A nanobody against the cyclin-dependent kinase regulatory subunit

A glycine near the end of a short helix left a patch of exposed backbone at the centre of the site on this target, a eukaryotic cyclin-dependent kinase regulatory subunit. All structures and binding outcomes described here were computed, not measured.

Target: MPSQQIQYSEKYYDDTYEYRHVILPPDIAKLLPKNRLLSEAEWRGLGVQQSRGWVHYAIHRPEPNILLFRRPKQTDTQQTQNNIVSKQQQSQEQRPVDVLP

Starting nanobody: QVQLVESGGGSVQAGGSLRLSCAASGSIGGIVLMGWFRQAPGKEREGVAALSVDYGIAYYADSVKGRFTVSLDNAKNTVYLQMNSLKPEDTALYYCAALKNLGYDPDEPYNYKYWGQGTQVTVSA

Numbering is sequential along each chain, not by an antibody scheme. That glycine, target G45, and its helix lay against the nanobody's CDR2. Framework residues met target D27, I28 and K30, while CDR3 reached target Y8, D27 and Q49. All substitutions were in the nanobody, each set made on the best design so far.

Design 1. N111E+Y112D was predicted to impair binding severely. In CDR3, N111 had grazed target Q5, I6 and Y8, and Y112 had no lasting contact. The variant could not be placed reliably, so any cost of the adjacent negative charges remained conjecture.

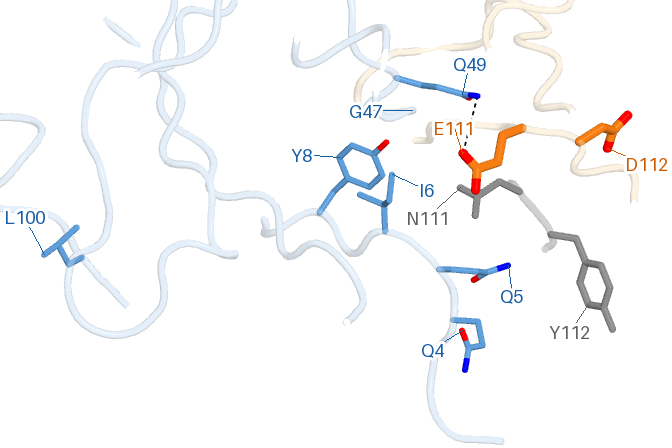
N111E+Y112D near target Q5, I6 and Y8, with old side chains gray, new ones orange and target residues blue. In every panel, a dashed line is a polar contact in that particular model; some don't hold up in repeat predictions, and the text doesn't count them.

Design 2. Predicted affinity fell sharply with L102T+D107E+Y110R, and no dependable complex emerged. None of these CDR3 residues had steadily touched the target, so lost contacts offered no explanation.

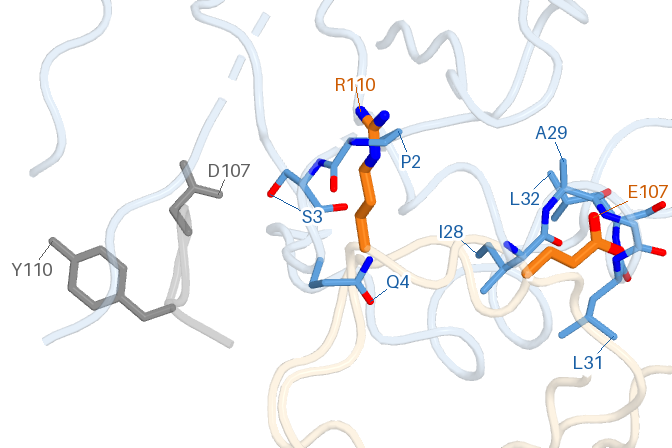
D107E+Y110R, overlaid on the earlier pose, with target Q4, I28 and K30.

Design 3. The predicted effect of Y59S+Y112F was strongly negative, leaving the binding mode uncertain. Y59, in CDR2, had rested on target G45 and L46 and hydrogen-bonded to the E42 backbone. Serine keeps a hydroxyl but probably lacked the reach for either role.

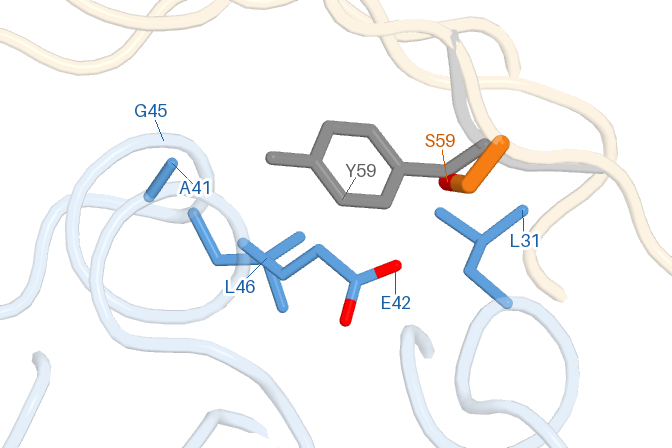
Y59S, overlaid on the earlier pose, beside target E42, G45 and L46.

Design 4. Y59V+Y112M was predicted to be very harmful, again without a trustworthy pose. Valine is hydrophobic but has neither a flat ring to cover target G45 nor a hydroxyl for E42, although the change at 112 could also have contributed.

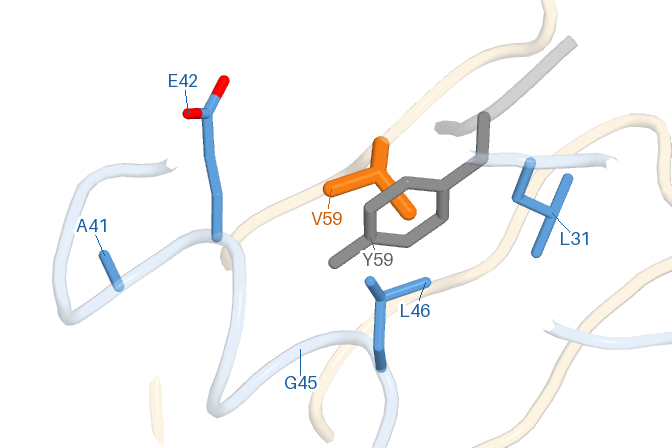
Y59V beside target E42, G45 and L46.

Design 5. I28T+K113Y was predicted to improve binding, and the pair was carried forward. CDR1 position 28 made no steady contact before or after. In CDR3, K113 had formed a salt bridge with target D27, whereas Y113 lay against Q4 and P25. Aromatic rings pack well on proline, which may have outweighed the lost charge pair.

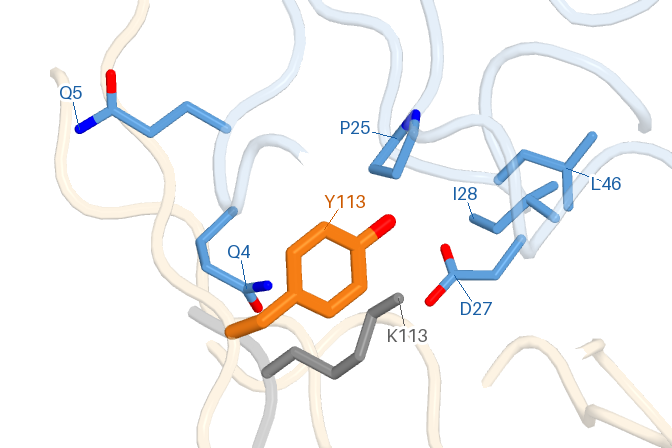
K113Y among target Q4, P25 and D27.

Design 6. With P106R+D107E+Y112R, predicted affinity rose, making this the best design so far. In CDR3, P106 had contacted target Q50 and S86 and Y112 had brushed Q4, but neither arginine found a steady partner. Position 107 swapped a faint contact with target N83 for one with K87, and nanobody N101 lost its packing against Q49. These contacts did not explain the gain.

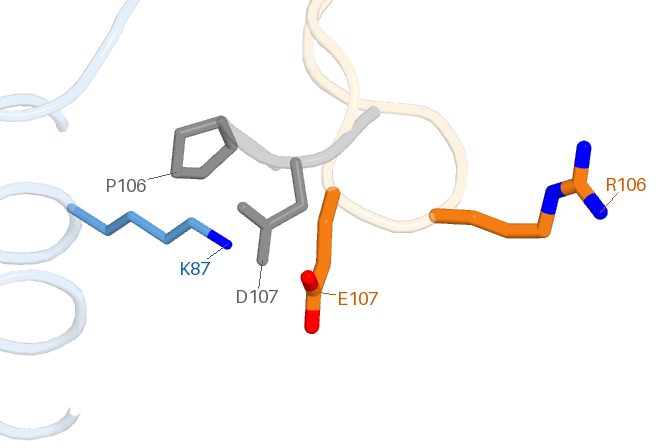
P106R+D107E near target K87, with the old binder overlaid on the new pose.

Design 7. E107D+Y113K had a large negative predicted effect. The shorter acid lost its light touch on target K87, and lysine left P25 to restore the D27 salt bridge. Together with design 5, this suggested that a ring suited position 113 better than a charge, though neither design isolated it.

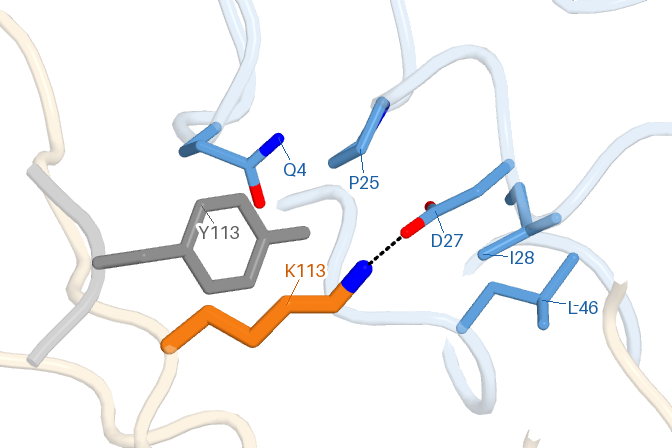
Y113K near target P25 and D27.

Design 8. For I57F+Y59G+Y104Q, predicted affinity fell steeply and the complex was ill defined. CDR2's I57 had sat against target A41 and E42, and CDR3's Y104 had hydrogen-bonded to Q90. Phenylalanine may have crowded the helix, while glycine removed the side chain that had joined position 59 to target E42 and L46.

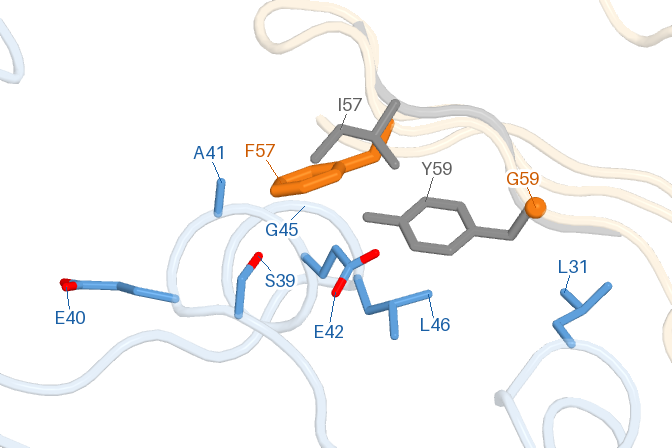
I57F+Y59G, overlaid on the earlier pose, by target A41, E42 and L46.

Design 9. Y55T+L99T+Y104W was predicted to be highly harmful, and no reliable pose was found. Y55, in CDR2, had covered target A41, R44 and G45 and hydrogen-bonded to Q94. In CDR3, L99 had skimmed I6, L46 and G47, and Y104 had bonded to Q90. Threonine may have been too short at 55, but the three changes could not be separated.

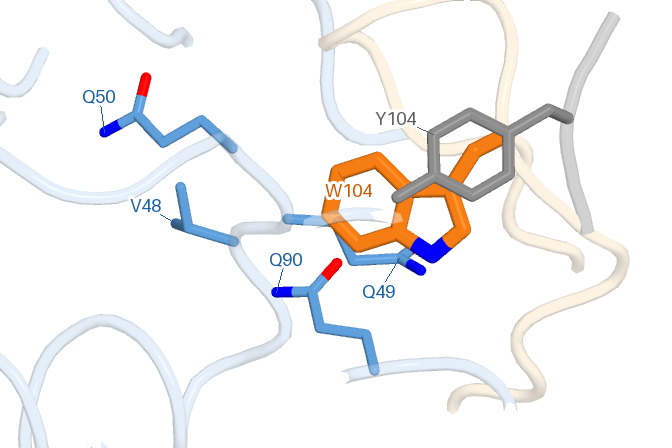
Y104W, overlaid on the earlier pose, near target Q49, Q50 and Q90.

Design 10. Y55Q+P109H was predicted to be harmless, with no clear gain, and was not kept. Q55 still covered target A41, R44 and G45, without the bond to Q94. In CDR3, H109 retained proline's contacts with Y8 and Q49 and added a hydrogen bond to the Q49 backbone. Nanobody N101 and Y113 also gained contacts, with Q49 and Q4 respectively. Tyrosine thus seemed replaceable at 55.

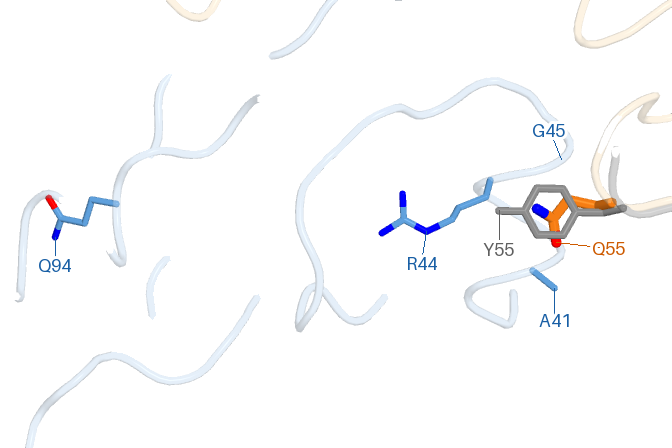
Y55Q against target A41, R44 and G45.

Design 11. S52Q+I57H+Y113V was predicted to impair binding greatly, and the nanobody's placement became uncertain. CDR2's S52 had sat against target G45, I57 against A41 and E42, and Y113 against P25. Larger CDR2 side chains may not have fitted so close to the helix, and valine gave up the ring at 113.

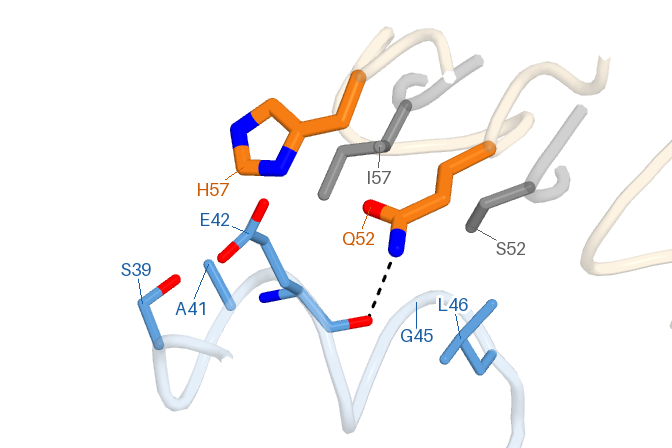
S52Q+I57H facing target A41, E42 and G45.

Design 12. The predicted effect of S52L+P109L was heavily negative. L109 kept the contacts with target Y8 and Q49, and L52 reached beyond G45 to E42 and L46, but the pose shifted. Nanobody G47 lost its backbone hydrogen bond to target D27, L33 moved from L46 to I28, and I57 left A41. As in design 11, bulk at 52 may have displaced the nanobody.

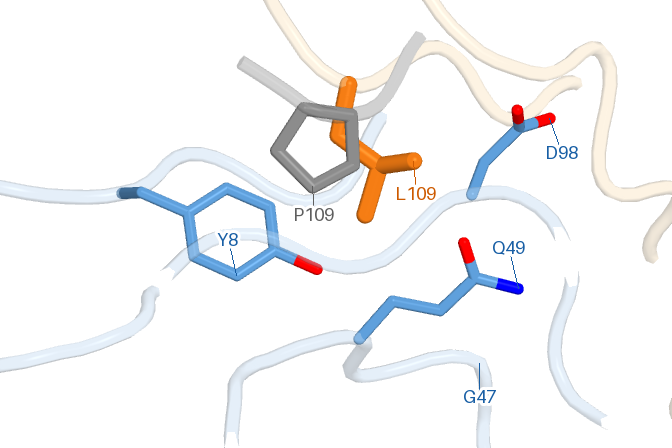
P109L near target Y8 and Q49.

Design 13. N101L+Y104G was predicted to be helpful and became the best design so far. L101 only grazed target G47 and Q49, much as asparagine had grazed Q49. G104 gave up tyrosine's bond to Q90 in the target's tail and bonded to Q49 through its own backbone, as did R106, while E107 settled against Q50 and S51. Glycine's flexibility plausibly let CDR3 lie closer to this target loop.

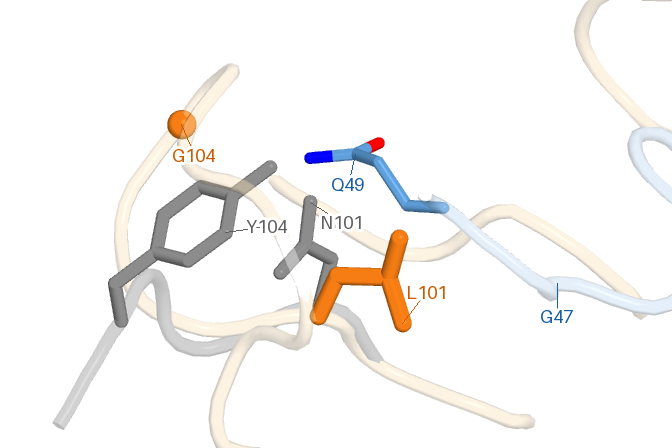
N101L+Y104G by target G47 and Q49, with the old binder overlaid on the new pose.

Design 14. V32L+Y55H+P109T lowered predicted affinity substantially. CDR1 position 32 stayed marginal, adding target Q49 to faint contacts with G45 and G47. H55 kept R44 and G45 but lost A41, and T109 only brushed Y8 and Q49. The bonds from nanobody G104 and R106 to Q49 and from Y59 to L46 vanished, suggesting loosening in both CDR2 and CDR3.

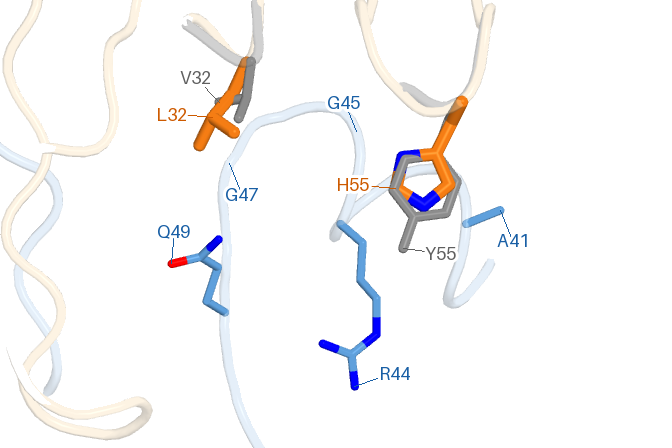
V32L+Y55H near target A41, R44, G45 and Q49.

Design 15. Y59I+E107D had a severely negative predicted effect and gave no credible pose. Isoleucine could not supply Y59's hydrogen bonds to the backbone of target E42 and L46, and aspartate may have fallen short of Q50 and S51, where E107 had rested.

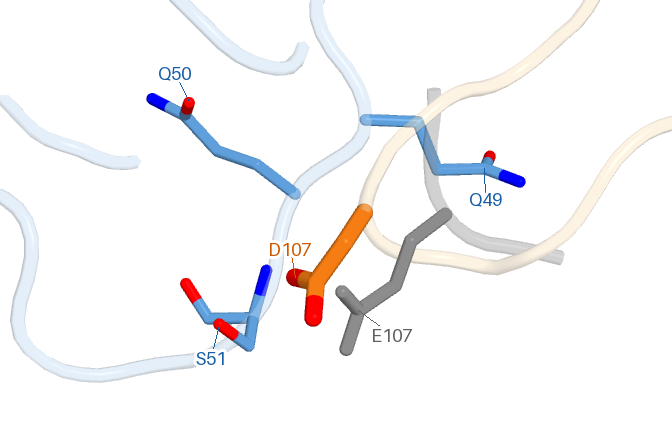
E107D, overlaid on the earlier pose, near target Q49, Q50 and S51.

Design 16. Predicted affinity fell with K100G+P109E. CDR3 position 100 had no steady contact either way, but E109 lost proline's hold on target Y8 and Q49. Nanobody G104 and E108 lost their bonds to Q49, although L101 moved closer to it and N111 bonded to Q5. Exchanging a rigid ring for a flexible acid may have unsettled the loop.

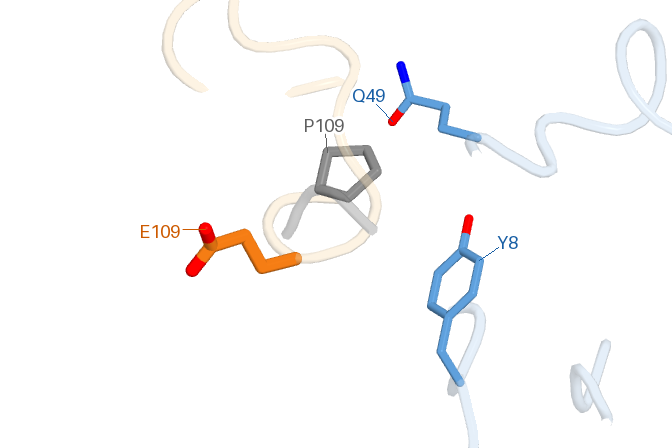
P109E near target Y8 and Q49.

Design 17. Y59A+Y113F was predicted to be very harmful. F113 kept target P25 and added Q4 and Q5, including a backbone bond to Q4. A59, however, lost tyrosine's hydrogen bonds and merely grazed L31 and L46. The pose shifted, pulling Y55 off A41 and G45 and I57 off E42, so position 59 seemed the likelier cause.

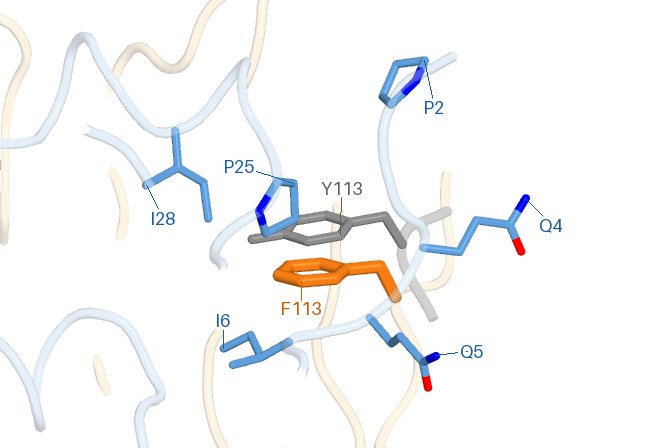
Y113F among target Q4, Q5 and P25.

Design 18. L101N+G104Y+R106P, which restored three starting residues, was predicted to impair binding. N101 packed against target Q49, but Y104 and P106 lost the backbone bonds to it, and nanobody E107 left Q50 and S51. Proline has no backbone NH to donate, and tyrosine is less flexible than glycine, so either could have disturbed the fit.

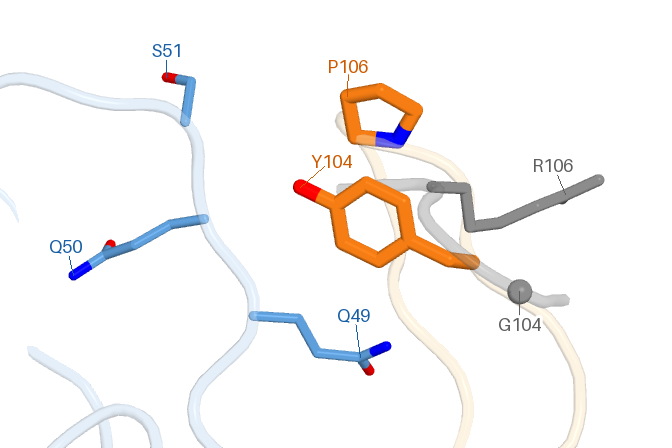
G104Y+R106P near target Q49, Q50 and S51, with the old binder overlaid on the new pose.

Design 13 was the best overall, carrying I28T+N101L+Y104G+P106R+D107E+Y112R+K113Y. Its interface was confidently modelled, and its predicted binding was far better than the start's.

Final nanobody: QVQLVESGGGSVQAGGSLRLSCAASGSTGGIVLMGWFRQAPGKEREGVAALSVDYGIAYYADSVKGRFTVSLDNAKNTVYLQMNSLKPEDTALYYCAALKLLGGDREEPYNRYYWGQGTQVTVSA

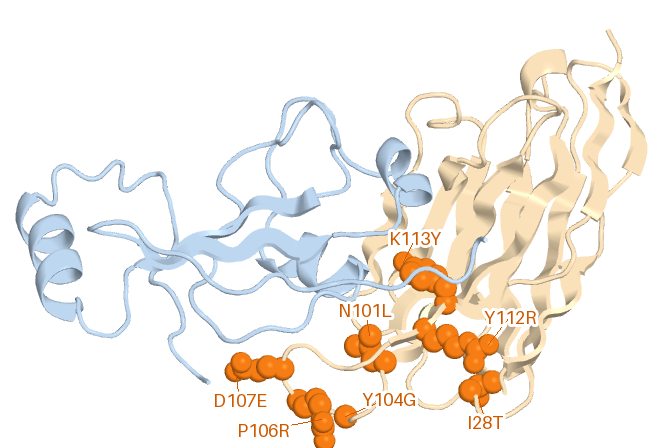
The final complex, with the target pale blue, the binder pale orange and side chains that differ from the start as orange spheres.

The predictions favored three areas of contact, with the caveat that no substitution was tested alone. On the target helix around G45, they favored a small residue at nanobody 52, isoleucine at 57, tyrosine or glutamine at 55, and above all Y59, whose ring covered the helix while it hydrogen-bonded to the backbone. Every design replacing Y59 fared far worse.

Around target P25 to I28, they favored an aromatic ring at 113 against P25, with framework F37, R45 and G47 holding D27 through packing, a salt bridge and a backbone bond.

Along target Q49 to S51, they favored a close-lying CDR3: G104 and R106 offering backbone bonds, glutamate at 107, E108 pairing with target R20, and proline at 109 against Y8, where histidine was also tolerated. They argued against bulk at 52 or 57, small or aliphatic residues at 59, an acid at 109, and a return to lysine at 113.